# Designing a nanobody against a Nocardioides response regulator

An aspartate sat in the middle of the site, an acidic side chain on a helix flanked by leucines and a phenylalanine. It belonged to the target, a response regulator from Nocardioides, or possibly one domain of it. The binder was a nanobody of 120 residues. All structures and binding effects described here were computed, and only experiments could confirm them.

Target sequence: MVNTLVVDDDVDVLEFVAALLGRAGHEVTTSVNGLEAFDLLLAEDFDLCVLDHELPGLTGLEIAGAFRESGKTTRFVLVSGLTRLKLEGAEPIHEFVRKPFDPDQFLKIVKELLAT

Starting nanobody: QVQLVESGGGLVQPGGSLRLSCAASGFTLSNYVMSWVRQAPGEGFEWVSSISRDGKVIDGDSAKGRFTTSRDDAKNTLYLQMSNLQPEDTGVYYCATVNSRRGRPPTYSWGQGTQVTVSS

A model of the two together, with the target as the first chain:
């Protein structure tokens, strides 16, 4: 069972991604807020975090960057309408997925990331 | 019932120091991740720092080099020692925690906040 946190303040995107990963066998926790999401990442052990960049509280890059100091090994997929070149400090992010995205391609990216 | 009460705010001059306290009741602080967040007038919330259950502190950019977060388990109290305060540090400071339970949405608990005003 893959424990996954999905973070997006757009409830429609959040529900869509959560359902998609749930059907793929993930145990999904959701959050609409970057502050809540960061504290959840510290409090629980997640295998994967699917993370929007533009969040209230902390941005996606701020979360991933600060999380590196935790010593935990959660893998991050950043989902954003922004291009990779506009996301300075993206090194903590393992994969980047641009919105809008193809659901089958998204699942393939996640599966391949977790296989390593 | 989980309750968080912040105190120690006040009016200080630039360069000054304050120590904020967050007294917890209804739960043991060291069993939870705790955070300081702040809100300047007319702005959104800004993360200041978090402390893990085992006591490891992770600072936000605003806190690095100036603020120190600590926890006194015997008093069940979280602290924020602030130094070299500047006008941009003005705002309401909150302590917060997340309660995550299996099969349920997480809940995020906040105190009422304590006002910090840095006046030039």

Numbering runs sequentially along each chain, without an antibody scheme. The aspartate was the target's Asp39. Each step edited the best design so far and was compared with it.

## 1. S35N and I58Y

The binder's Ser35, in CDR1, hydrogen-bonded to the target's Asp39. Ile58, in CDR2, lay against the target's Phe38, Leu42, Ala66, Glu69 and Ser70. In the computational screen, S35N with I58Y was predicted to weaken binding greatly. No reliable pose emerged. Tyrosine may have been too bulky for that patch, though the asparagine could also have been responsible.

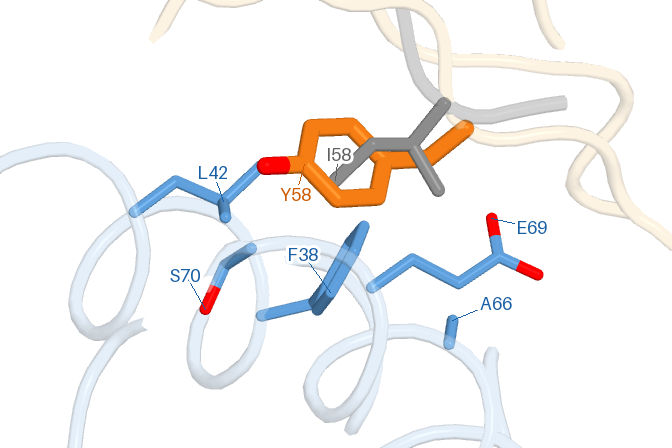
I58Y beside the target's Phe38, Leu42, Ala66, Glu69 and Ser70, with the old side chain gray, the new one orange and target residues blue. Here and below, any dashes link polar atoms that lie close in one sampled model; only those that persist from model to model count as bonds in the text.

## 2. S100H and Y108H

In CDR3, Ser100 touched the target's Glu44, while Tyr108 rested on the target's Leu35, Glu36 and Asp39 and hydrogen-bonded to the aspartate. In the modelled complex, the double histidine variant bound far less favorably than the starting design. Its placement was uncertain, so neither histidine could be judged alone.

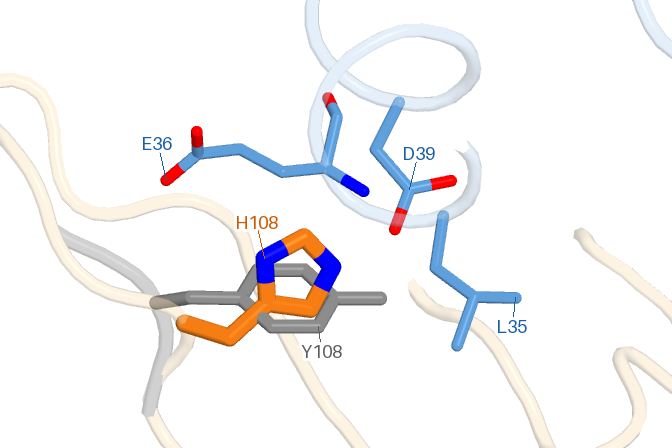
Y108H laid onto the earlier pose, with the target's Leu35, Glu36 and Asp39.

## 3. I58V and Y108F

These edits trimmed a carbon from Ile58, on the target's Phe38 and Leu42 patch, and removed the hydroxyl from Tyr108, a partner of the target's Asp39. Binding dropped sharply, per the model, and the complex could not be placed with confidence. Even conservative edits may have cost too much when two contact regions changed together.

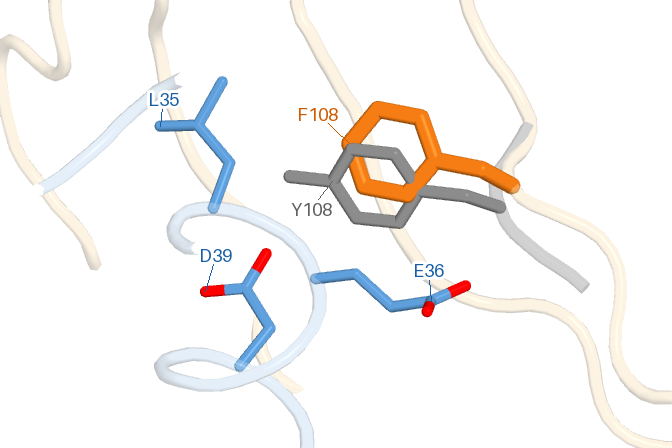
Y108F laid onto the earlier pose, near the target's Leu35, Glu36 and Asp39.

## 4. N99S and R101P

Neither Asn99 nor Arg101, both in CDR3, kept steady contact with the target. All told, the variant was predicted to bind far more weakly. It had no dependable pose, and lost contacts did not explain why. Proline restricts the backbone and may have reshaped the loop.

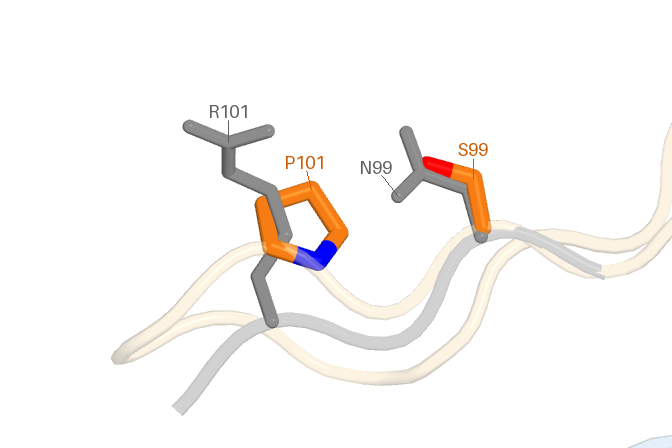
N99S and R101P, with no target residue close enough to be drawn.

## 5. R53K and I58P

Arg53, in CDR2, leaned on the target's Ala43 and hydrogen-bonded to its backbone, while Ile58 covered the patch around the target's Phe38. The bottom line was much poorer predicted binding. No convincing pose was found. Lysine kept the charge but lacked arginine's branched hydrogen-bonding tip, and proline may have distorted the backbone. The starting design remained the best design so far.

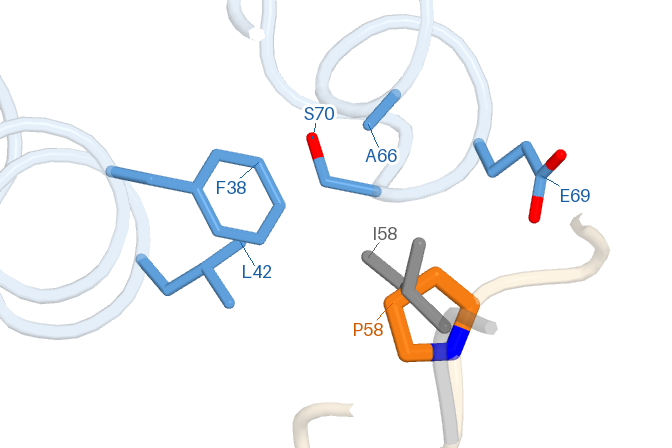
I58P laid onto the earlier pose, facing the target's Phe38, Leu42, Ala66, Glu69 and Ser70.

## 6. S52Q and S100H

Ser52, in CDR2, only grazed the target's Leu42, and Ser100 touched the target's Glu44. The screen predicted that this pair would strengthen binding greatly, and it became the best design so far.

Gln52 packed against the target's Leu42 and Ser70. His100 reached the target's Thr29 and Leu40 and added a hydrogen bond to Glu44. Both longer side chains probably filled space that serine had left empty, although their shares could not be separated. The gain came even though the binder's Ser50 lost its hydrogen bond to the target's Asp39, and Lys56 its packing on the target's Ser70.

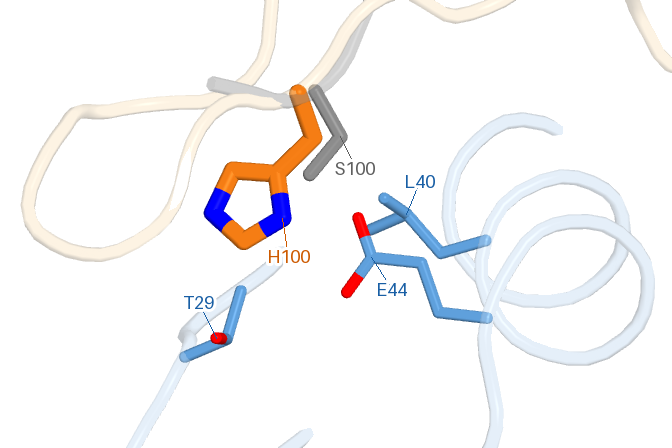
S100H with the target's Thr29, Leu40 and Glu44.

## 7. T97R and Y108L

Thr97, in CDR3, made only glancing contact with the target's Asp39, whereas Tyr108 both packed against it and hydrogen-bonded to it. In simulations, this variant bound far less favorably than the best design so far. No trustworthy pose resulted. Arginine may not have fitted at 97, and leucine could offer no side-chain hydrogen bond to the acidic helix.

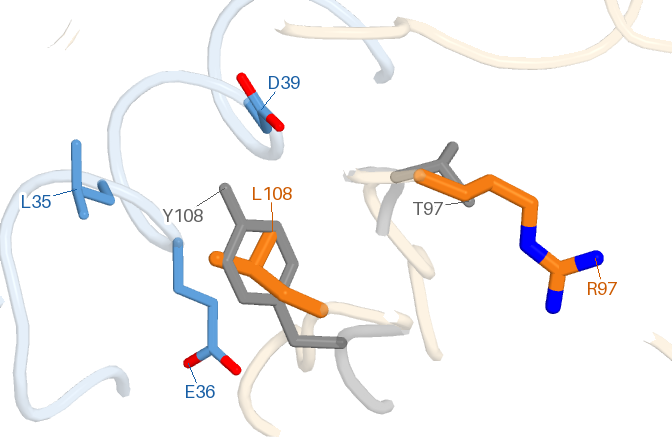
Y108L and T97R laid onto the earlier pose, by the target's Leu35, Glu36 and Asp39.

## 8. A96Y and Y108H

Ala96, at the base of CDR3, scarcely reached the target's Asp39, and Tyr108 still covered the target's Leu35, Glu36 and Asp39. Binding rose, per the model, and both edits were carried forward alongside Gln52 and His100.

Tyr96 packed on the target's Leu35 and hydrogen-bonded to the backbone of Glu36. His108 also packed and hydrogen-bonded at Glu36. The binder's Val98 gained contact there, while Ser35 lost its bond to the target's Asp39. The new tyrosine plausibly took over some of the old one's packing. Both histidines had fared badly together in step 2, which suggested that their value depended on the residues around them.

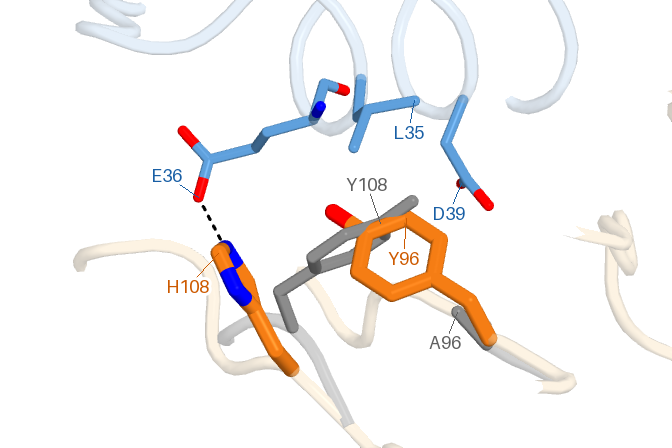
Y108H and A96Y against the target's Leu35, Glu36 and Asp39.

## 9. V33I and V98E

Val33, in CDR1, sat on the target's Asp39, Leu42 and Ala43. Val98, in CDR3, packed on the target's Glu36, Asp39 and Leu40, and its backbone hydrogen-bonded to Asp39. Overall, the variant was expected to bind far more weakly. Its pose was unresolved. A glutamate beside two target acids probably brought repulsion, and the larger isoleucine may have added crowding.

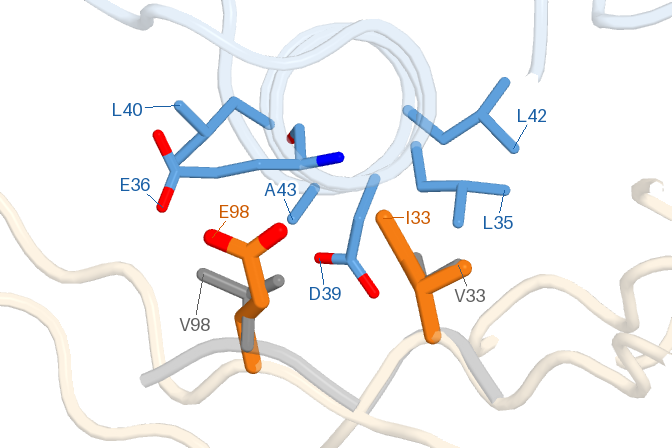
V98E and V33I laid onto the earlier pose, with the target's Glu36, Asp39, Leu40, Leu42 and Ala43.

## 10. S50R and D59W

In CDR2, Ser50 brushed the target's Phe38 and Leu42, and Asp59 brushed the target's Glu69. The computed verdict was much poorer binding.

Arg50 nevertheless formed a salt bridge with the target's Asp39, hydrogen-bonded to the Leu35 backbone and packed on Phe38 and Leu42. Trp59 found no steady partner. Among other shifts, the binder's Val33, Val37 and Ile58 lost packing on the target's Asp39, Leu35 and Phe38, respectively. The arginine may have won its contacts by displacing its neighbors.

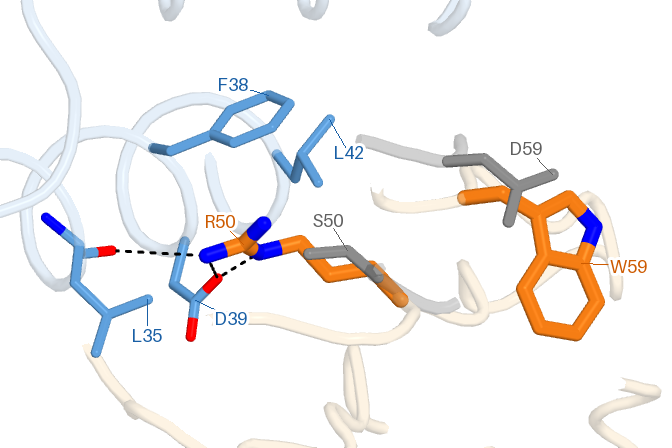
S50R and D59W, with the target's Leu35, Phe38, Asp39 and Leu42.

## 11. S50L and Y96I

Ser50 lay lightly against the target's Phe38 and Leu42, and Tyr96 engaged the target's Leu35 and the Glu36 backbone. The screen predicted far weaker binding for these edits. The variant yielded no credible pose. Isoleucine lacked tyrosine's reach and hydroxyl, and leucine may have overfilled position 50.

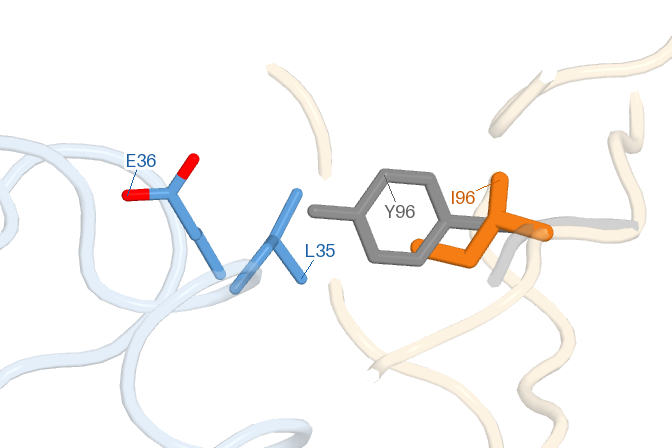
Y96I laid onto the earlier pose, next to the target's Leu35 and Glu36.

## 12. D59N and H108R

Asp59 had only faint contact with the target's Glu69, while His108 packed and hydrogen-bonded at the target's Glu36. In the modelled complex, the variant bound about as favorably as the best design so far, and it was not adopted.

Asn59 stayed marginal, and Arg108 packed on Glu36 and formed a salt bridge with it. Trading a hydrogen bond for a charge pair apparently added little, perhaps because water competed for both partners.

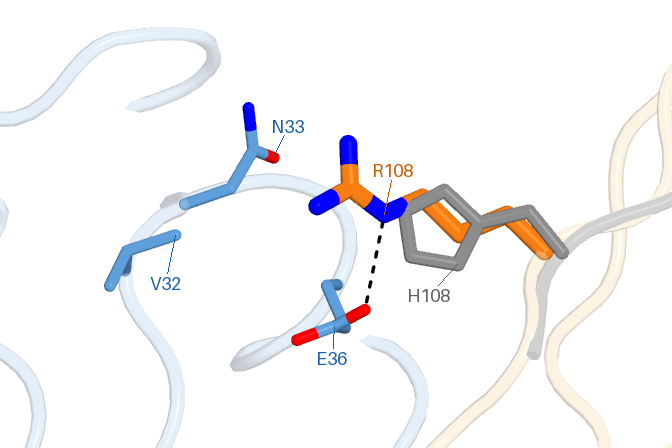
H108R near the target's Val32, Asn33 and Glu36.

## 13. V33A and R102A

Val33 rested on the target's Asp39, Leu42 and Ala43. Arg102, in CDR3, hydrogen-bonded to the target's Asn3 and formed a salt bridge with Glu27, both on strands. With the two alanines, predicted binding fell steeply.

Ala33 kept only Leu42, and Ala102 hardly reached Glu27. The binder's Arg53 lost its packing on the target's Ala43 and came near the like-charged target Lys72, while Lys56 lost its bond to the target's Glu69 backbone. Shortening both side chains probably loosened the center and edge together.

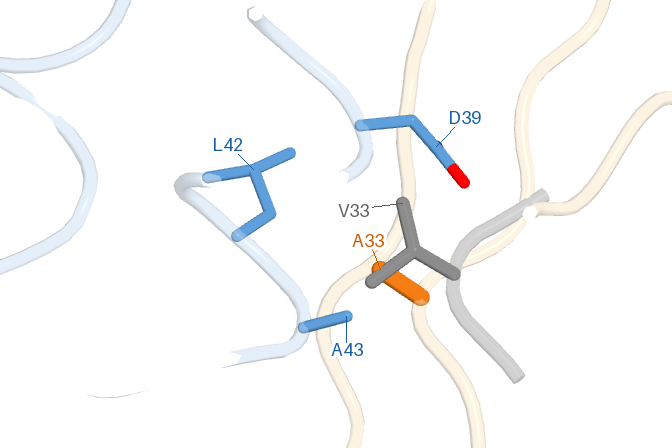
V33A with the target's Asp39, Leu42 and Ala43.

## 14. R102S and P106G

Arg102 held the target's Asn3 and Glu27, and Pro106, also in CDR3, packed on the target's Glu36. Taken together, these edits were predicted to make the nanobody bind more weakly.

Ser102 had no lasting contact, and Gly106 barely met Glu36. The binder's His100 switched its hydrogen bond from the target's Glu44 to Asp39. The lost salt bridge and a floppier loop were both plausible causes.

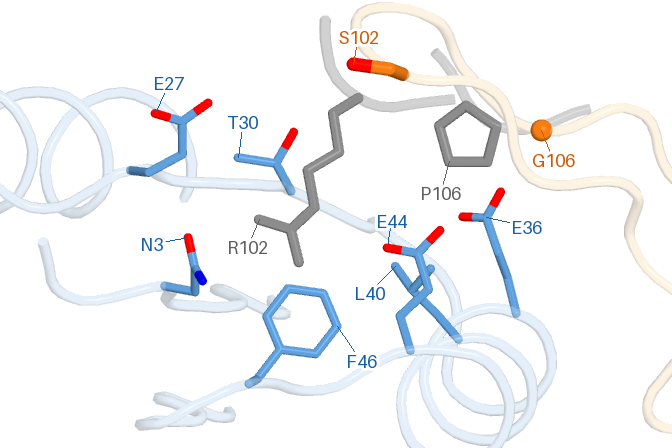
P106G and R102S, with target residues including Asn3, Glu27, Glu36 and Glu44.

## 15. S50V and R102K

Ser50 skimmed the target's Phe38 and Leu42, while Arg102 linked the target's Asn3 and Glu27. The net result was poorer predicted binding.

Val50 packed on Phe38 and Leu42, but the binder's Ile58 lost Phe38, as it had with Arg50. The binder's Val33 and Tyr96 also lost packing on the target's Asp39 and Leu35, respectively. Lys102 kept the Glu27 salt bridge without the Asn3 bond. Crowding at 50, the missing hydrogen bond or both may have been the cause.

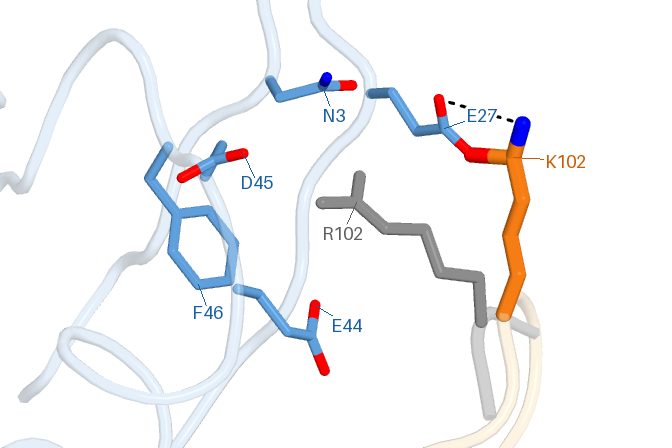
R102K with target residues including Asn3, Glu27 and Glu44.

## 16. V33N and I58Y

Val33 contacted the target's Asp39, Leu42 and Ala43, and Ile58 spanned the target's Phe38, Leu42, Ala66, Glu69 and Ser70. In the screen, this pair was predicted to weaken binding greatly. No firm pose appeared. Polar asparagine probably suited Leu42 and Ala43 poorly, and tyrosine may again have been too large.

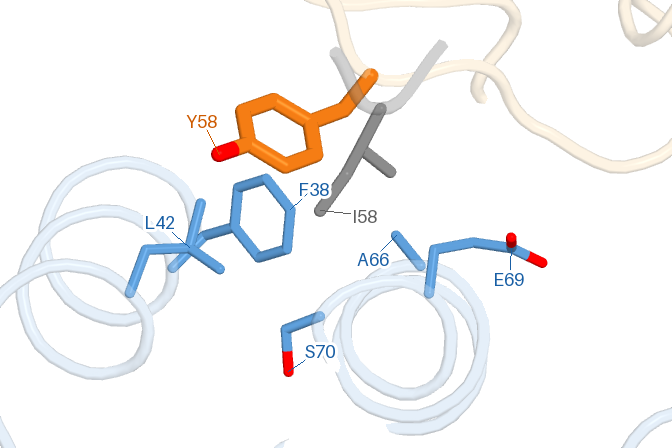
I58Y beside the target's Phe38, Leu42, Ala66, Glu69 and Ser70.

## What this target wants from a binder

The best design overall came from step 8 and carried S52Q, A96Y, S100H and Y108H. It had a confidently modelled interface and was predicted to bind far better than the start.

Final nanobody: QVQLVESGGGLVQPGGSLRLSCAASGFTLSNYVMSWVRQAPGEGFEWVSSIQRDGKVIDGDSAKGRFTTSRDDAKNTLYLQMSNLQPEDTGVYYCYTVNHRRGRPPTHSWGQGTQVTVSS

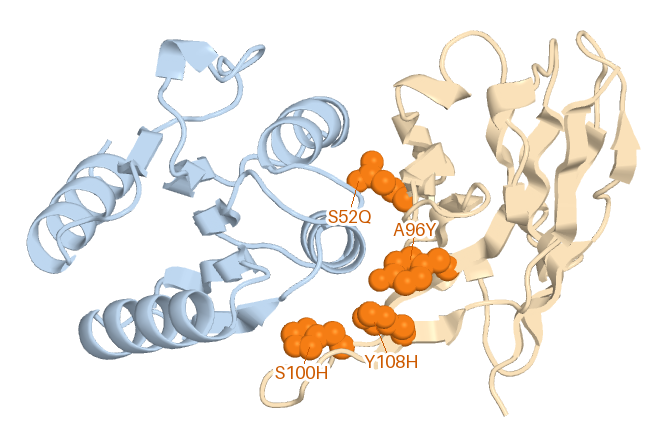
The final complex, with the target pale blue, the binder pale orange and side chains that differ from the start as orange spheres.

The predictions favored a snug nonpolar center. The binder's Val33 and Val98 flanked the target's Asp39, and Ile58 and framework Trp47 covered the patch around the target's Phe38. Tyr96, with framework Val37 and Trp110, packed on the target's Leu35. Asp39 itself was met by packing and a backbone hydrogen bond, and no salt bridge to it appeared to be needed.

Around that center, the predictions favored polar side chains with reach: Gln52 toward the target's Ser70, His100 toward Glu44, Arg102 toward Asn3 and Glu27, and histidine or arginine at 108 toward Glu36. The binder's Arg53 and Lys56 bonded to target backbone, and Lys64 paired with the target's Glu69.

They disfavored variants that enlarged Ser50, replaced Val33, Ile58 or Arg102, put an acid at 98, or introduced proline at 58 or 101. Because every edit came in a pair, these preferences at single positions remained inferences.